# A minibinder against a bacterial PadR-family regulator

The target was a bacterial transcription regulator containing a PadR N-terminal domain, and the sequence used may cover only part of the protein.

Target sequence: MKKADKNLLSGSTTLLVLSLLSSGDKYGYEMIAELEARSDHTFTLKEGTLYPILHTLEKDGAVKSYEKEAPTGRMRKYYRITRKGLRLLDEKKEEWVEFTHTVNAILAGTSPALA

Its site brought together three stretches: the N-terminal region from M1 to L16, a loop around F43 leading into the helix that carries T49, and a C-terminal helix presenting W96, F99, V103, I106 and L107.

Starting binder, 66 residues: SNMDPKTRRNKERTQRLLRKLKKKPTDPDVIKLIELLLDVLKDDEDAFPIQIVAILIKKVEVKVDQ

Backbone model:
């Protein structure tokens, strides 16, 4: 297991937020609802976790925010992933693919050196 | 820390299971994975990393019990 694998798991909420925004601009509650629906309620994203992450991502230039009227007629703060955010997302996706490949190999018990 | 009670209970249950699995004889690489997961849980108070670990434990448990 690489040392970077711990950092990936600890930062997994950030990866998830970027992934949710990669499919279109969303406001906070919409991101929470979409995650719960798509994960069949396996994953939960709380406002107390989400908004500090969005603040950090905006400060770093990975997302931007703007106000827009939601379909409900209420003014909401929408978030949009930037080009920098998309690059960060792609990098983290590649790391995630490598991680899951490694985990699967470990759990399958496959090491060519042991054969 | 302001971790909610449900997340705290899930973290504690997950830590207990990981420690139990670590004691069983298994592949050294599986032990290293368990140690990484325990280290993540030690430092994290966010619900989502804890939930990811809880899902991975099911796969680890199957492997350890083989």
């Amino acid at each position: 297991m690489k040392k970077a694998d711990k950092n990936l798991l600890s930062g997994s909420t950030t990866l998830l937020v970027l992934s949710l925004l990669s499919s279109g601009d969303k406001y906070g509650y919409e991101m929470i609802a979409e995650l719960e629906a798509r994960s069949d309620h396996t994953f939960t994203l709380k406002e107390g976790t989400l908004y500090p992450i969005l603040h950090t991502l905006e400060k770093d230039g990975a997302v931007k925010s703007y106000e827009k009227e939601a379909p409900t007629g209420r003014m909401r703060k929408y978030y949009r992933i930037t080009r920098k955010g998309l690059r960060l997302l792609d990098e983290k996706k590649e790391e995630w693919v490598e991680f899951t490949h490694t985990v699967n190999a470990i759990l399958a018990g496959t090491s060519p050196a042991l054969a | 820390s302001n971790m909610d009670p449900k997340t705290r209970r899930n973290k504690e249950r997950t830590q207990r299971l990981l420690r139990k699995l670590k004691k069983k004889p298994t592949d050294p690489d599986v032990i290293k994975l368990i140690e990484l997961l325990l280290d993540v849980l030690k430092d994290d108070e966010d619900a989502f990393p804890i939930q990811i670990v809880a899902i991975l434990i099911k796969k680890v448990e199957v492997k350890v019990d083989q």

The binder met this site mainly through helix 2, helix 3 and the loop connecting them. Each step made one replacement in the running best, initially the starting design. Nothing was measured in a lab, so both the structures and the effects described here were computed predictions.

## The connecting loop and its flanking helices

The first step, D46L, put leucine in place of a loop aspartate that rested against the target's T49. It went down as a predicted regression from the running best. The variant could not be placed reliably on the target, so its contacts were unknown. Leucine resembles aspartate in shape but has no side-chain hydrogen bonds to offer, which may have mattered beside a polar patch.

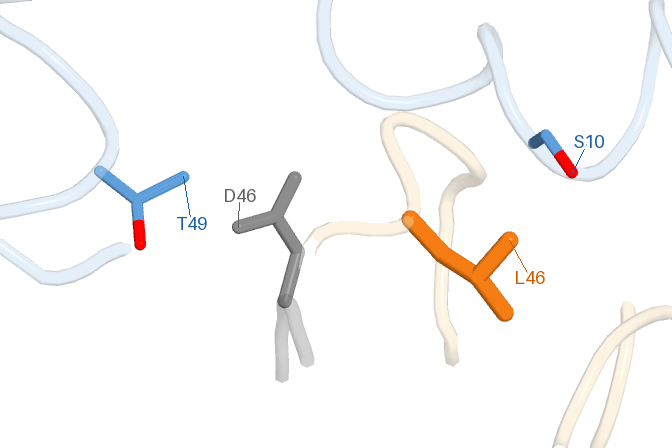
D46L laid onto the earlier design's pose, with the old side chain in gray, the new one in orange and target residues S10 and T49 in blue. Here and below, any dashes link polar atoms that lie close in one sampled model; the text follows the consensus of the predictions, so the two can differ.

D46G removed the same side chain from beside the target's T49 altogether. The prediction was a probable impairment, again without a dependable pose. Since neither leucine nor glycine could stand in for it, the aspartate's polar group probably contributed to the contact or to the shape of the loop.

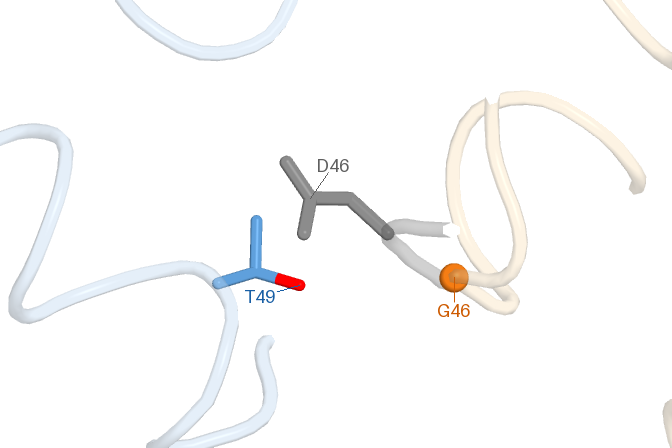
D46G beside target residue T49.

K59I exchanged a helix 3 lysine, which lay against the target's L107, for isoleucine. Should the binder carry K59I, its affinity was predicted to fall sharply. No clear binding mode emerged. A long lysine can touch a leucine with its carbon chain while keeping its charge in water, and the shorter, branched isoleucine may have lacked that reach or polarity.

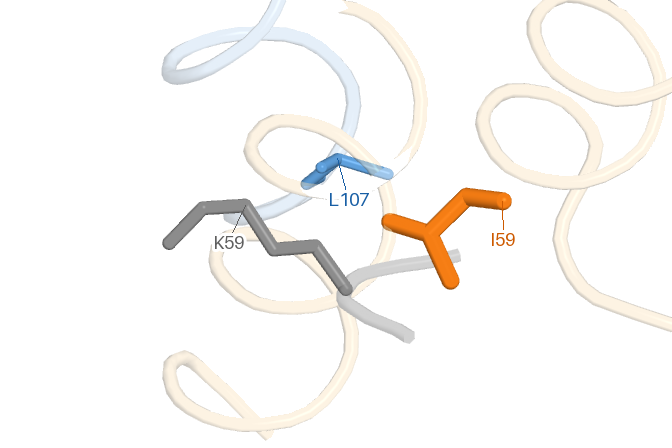
K59I overlaid on the earlier pose, with target residue L107.

V40F enlarged a helix 2 valine that sat against the target's K6 and L9. Relative to the running best, it made a poorer predicted binder. Its position on the target was uncertain, but a plausible reading was that the ring needed more room than the target's N-terminal helix allowed.

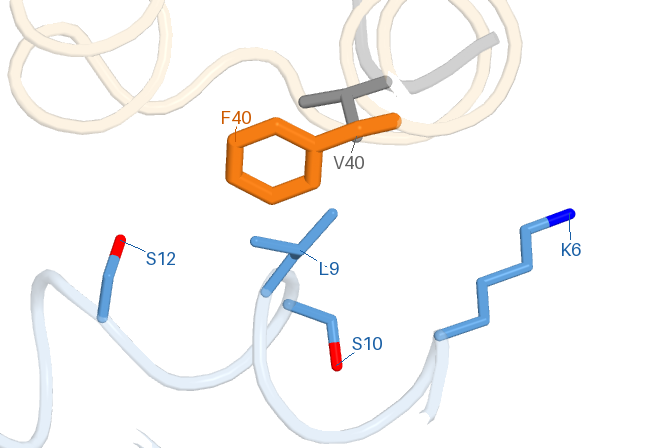
V40F with target residues K6, L9, S10 and S12.

P49Y replaced a proline early in helix 3 that only grazed the target's L9, S10, S12 and T13. The computed result was a regression from the running best, with no trustworthy contacts to inspect. Proline is compact and often suits the first turn of a helix, so tyrosine may have crowded the target or loosened that turn.

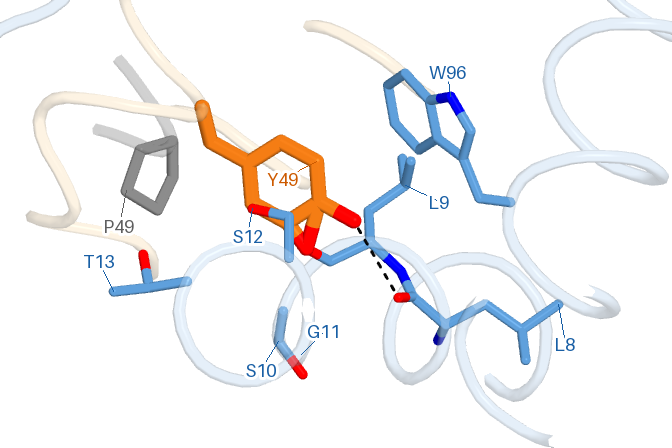
P49Y with the target stretch from L8 to T13 and the target's W96.

D39Y put tyrosine at a helix 2 aspartate that touched the target's K6. On this target it was scored as a probable impairment, and a large one. The complex was too uncertain to interpret, although losing a negative charge next to a lysine was a likely cost.

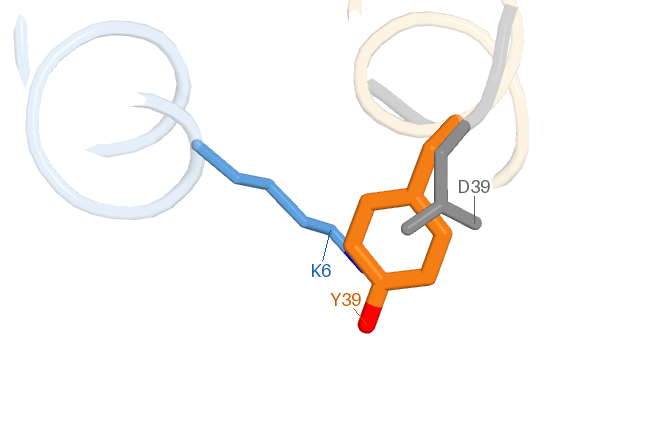
D39Y superimposed on the earlier pose, next to target residue K6.

A47M lengthened an alanine at the start of helix 3 that had only slight contact with the target's T44. With this replacement, the binder's affinity was expected to drop steeply. The variant found no convincing placement. Methionine may simply have been too long for a spot where the helix approached the target's loop.

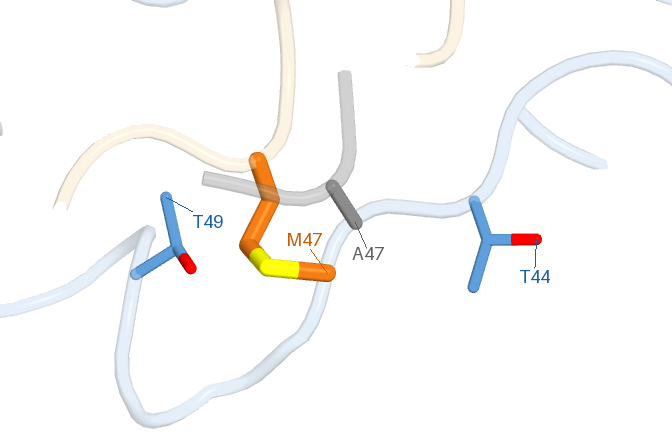
A47M laid onto the earlier pose, with target residues T44 and T49.

## Helix 2 and the loop before it

P25A changed a loop proline that had no consistent contact with the target. Relative to the running best, it made a better predicted binder, and it was carried forward. A25 made no lasting contact either, but the binder's L36 gained one with the target's F99, while the binder's I55 lost its contact with the target's F43. The effect was presumably indirect, perhaps because a less constrained loop let helix 2 settle differently.

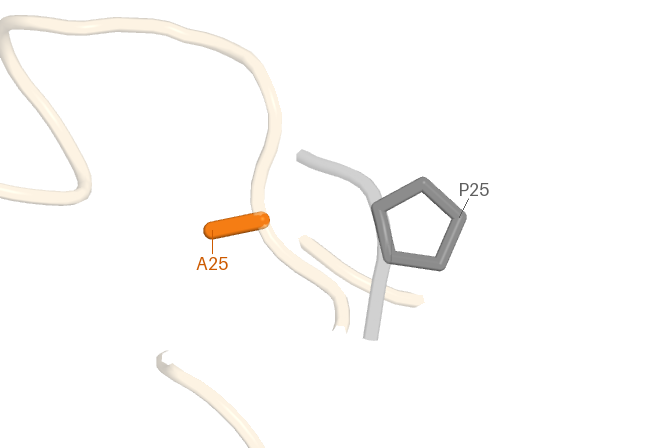
P25A, with no target residue near enough to be drawn.

L33Y altered a helix 2 leucine that bridged the target's M1, V103 and L107. It registered as a large predicted regression from the running best, which now carried A25. No reliable pose was obtained. Leucine matched these three nonpolar neighbours, whereas tyrosine probably brought too much bulk and a hydroxyl that was costly to bury.

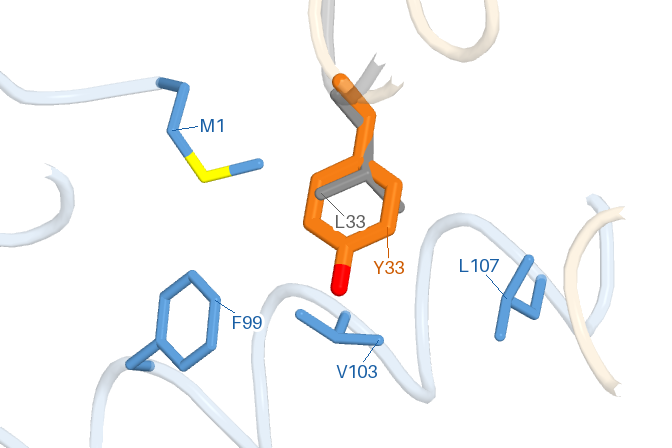
L33Y among target residues M1, F99, V103 and L107.

L36W replaced the leucine one turn further along, which touched the target's M1, D5, K6 and F99. The prediction pointed to a severe impairment and left the new contacts unresolved. This leucine sat between the target's N-terminal and C-terminal helices, where a rigid indole may not have fitted.

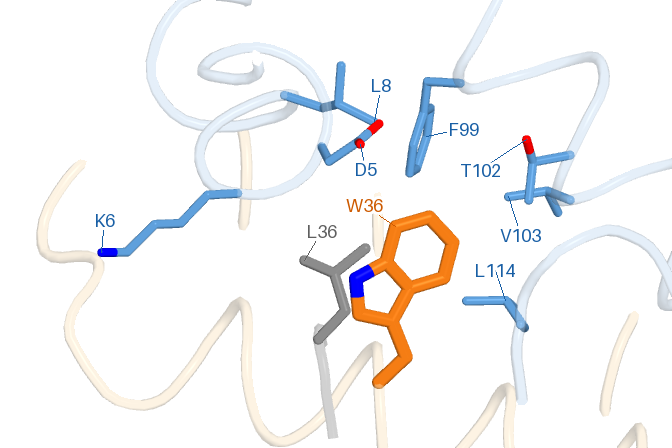
L36W with nearby target residues, including D5, K6, F99 and V103.

D39F returned to the aspartate beside the target's K6, which in the running best also formed a salt bridge with that lysine. Should the binder carry D39F, its modelled affinity would fall a long way. The binding geometry was again in doubt. Tyrosine and phenylalanine had fared alike here, suggesting that the trouble lay in trading a small acid for an aromatic ring, with or without a hydroxyl.

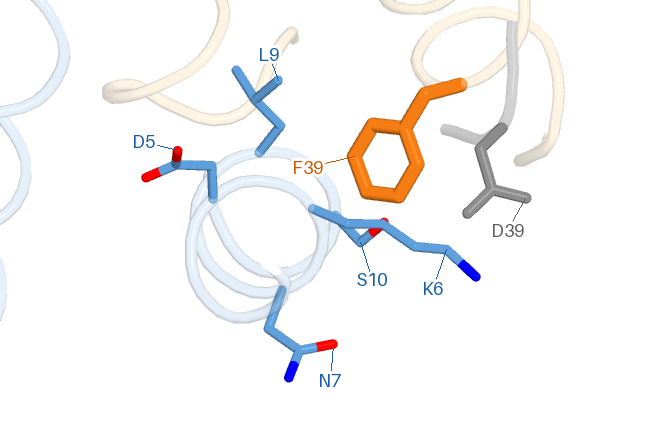
D39F overlaid on the earlier pose, with target residues D5, K6, N7, L9 and S10.

## Helix 3 and the ends of the chain

A47L put leucine at the helix 3 alanine, which by then lightly brushed the target's F43. Compared with the running best, it made a far poorer predicted binder, with no settled pose. Together with A47M, this suggested that the position had little room for a larger hydrophobic side chain, despite the aromatic residue nearby.

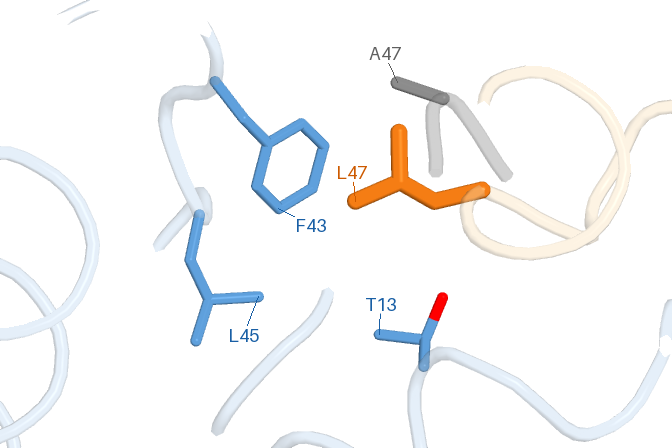
A47L superimposed on the earlier pose, with target residues T13, F43 and L45.

K63L replaced a lysine late in helix 3 that leaned on the target's L107. The computed outcome was a major regression from the running best. No credible arrangement showed what the leucine touched. As at position 59, a hydrophobic partner did not guarantee that a hydrophobic replacement would help, and the lysine's length or charge may have been needed.

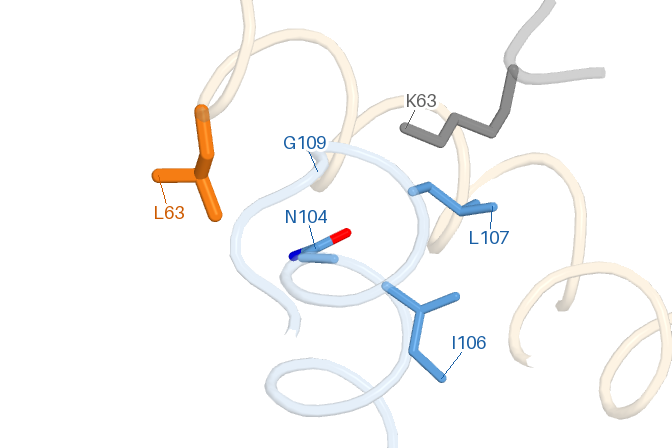
K63L laid onto the earlier pose, with target residues N104, I106, L107 and G109.

K59Y placed tyrosine at the other lysine that met the target's L107. It was predicted to be a heavy impairment, and the binder's placement was unclear. Tyrosine reaches further than isoleucine, so short reach alone could not account for both results. The loss of lysine's charge or flexibility was a likelier common cause.

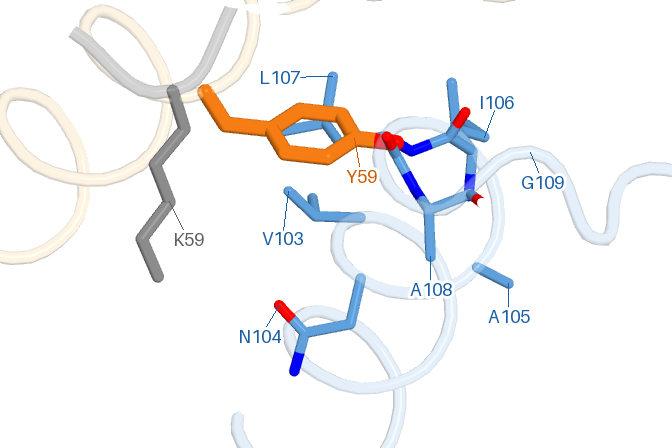
K59Y overlaid on the earlier pose, beside the target stretch from V103 to G109.

S1T added a methyl group to the binder's first residue, which had no regular partner on the target. With threonine there, affinity was predicted to fall greatly. No dependable complex was modelled, and the contacts did not explain so large an effect.

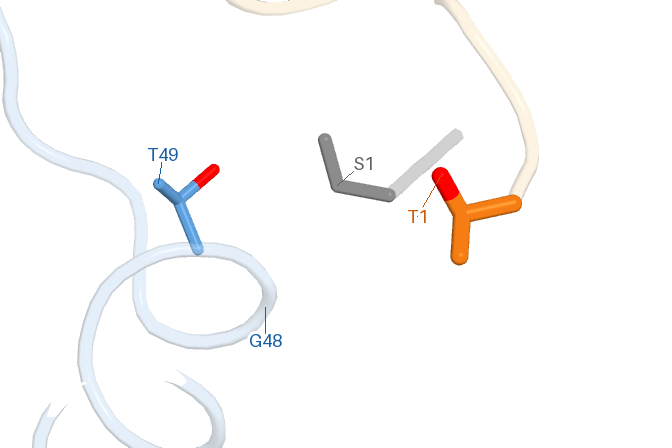
S1T superimposed on the earlier pose, with target residues G48 and T49.

## The turn into helix 3

F48V shrank a helix 3 phenylalanine that lay against the target's S12, L16 and F43. Relative to the running best, it made a far better predicted binder, and it was kept alongside P25A. V48 retained all three partners and added the target's T13. Elsewhere, the binder's I52 reached the target's F43, and the binder's K59 lost contact with the target's L107. The smaller side chain probably let helix 3 seat more snugly while still covering the nonpolar patch.

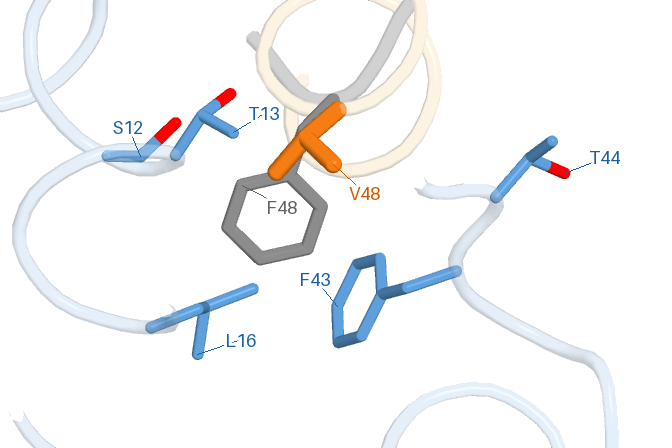
F48V with target residues S12, T13, L16, F43 and T44.

D44E added one methylene to a loop aspartate that touched the target's S10 and hydrogen-bonded to it. It went down as a predicted improvement on the running best and was retained. E44 only skimmed that serine, and the binder's D43 lost its salt bridge to the target's K6. These losses did not explain the gain, though a longer acid may have eased the loop's geometry while preserving its charge.

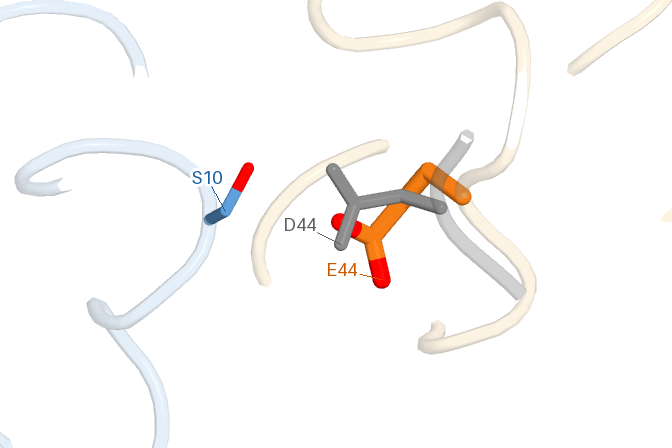
D44E beside target residue S10.

## The whole interface

The best design overall combined P25A, F48V and D44E. It ranked far above the start, and its interface was predicted with confidence. In this final model, the binder's I55 and K59 were again touching the target's F43 and L107, respectively.

Final sequence: SNMDPKTRRNKERTQRLLRKLKKKATDPDVIKLIELLLDVLKDEEDAVPIQIVAILIKKVEVKVDQ

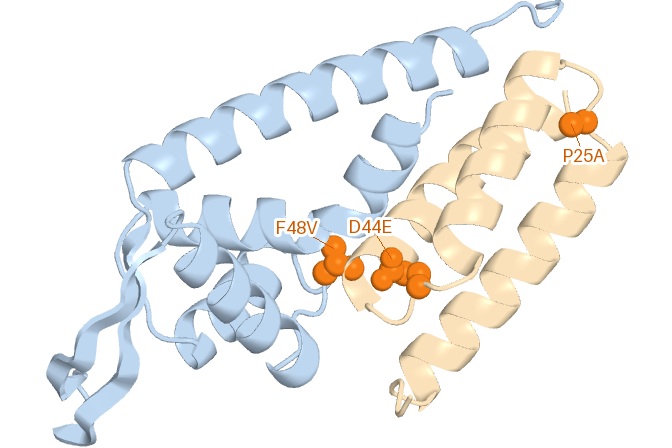
The final complex, with the target in pale blue, the binder in pale orange and the side chains that differ from the start as orange spheres.

The predictions favored a core of modestly sized aliphatic side chains. On helix 2, L33 and L36 spanned the target's N-terminal region and C-terminal helix, and V40 met the target's K6 and L9. On helix 3, V48 fitted against the target's S12, T13, L16 and F43. At all four binder positions, the aromatic alternative ranked lower. The binder's I52, I55, L56 and V60 extended the nonpolar face across the target's F43, W96, F99 and L107, while its Q51 hydrogen-bonded to the target's T42 and T44, although none of these five was varied.

Around that core, the predictions favored charged binder residues: aspartate at 39 for the target's K6, aspartate at 46, which ended up hydrogen-bonded to the target's T13, glutamate over aspartate at 44, and lysines at 59 and 63 beside the target's L107. They also preferred compact alanine and proline at binder positions 47 and 49 and, for reasons less evident, alanine at 25 and serine at 1. The changes they most consistently disfavored were adding bulk to the core and trading the charged residues around it for hydrophobic ones.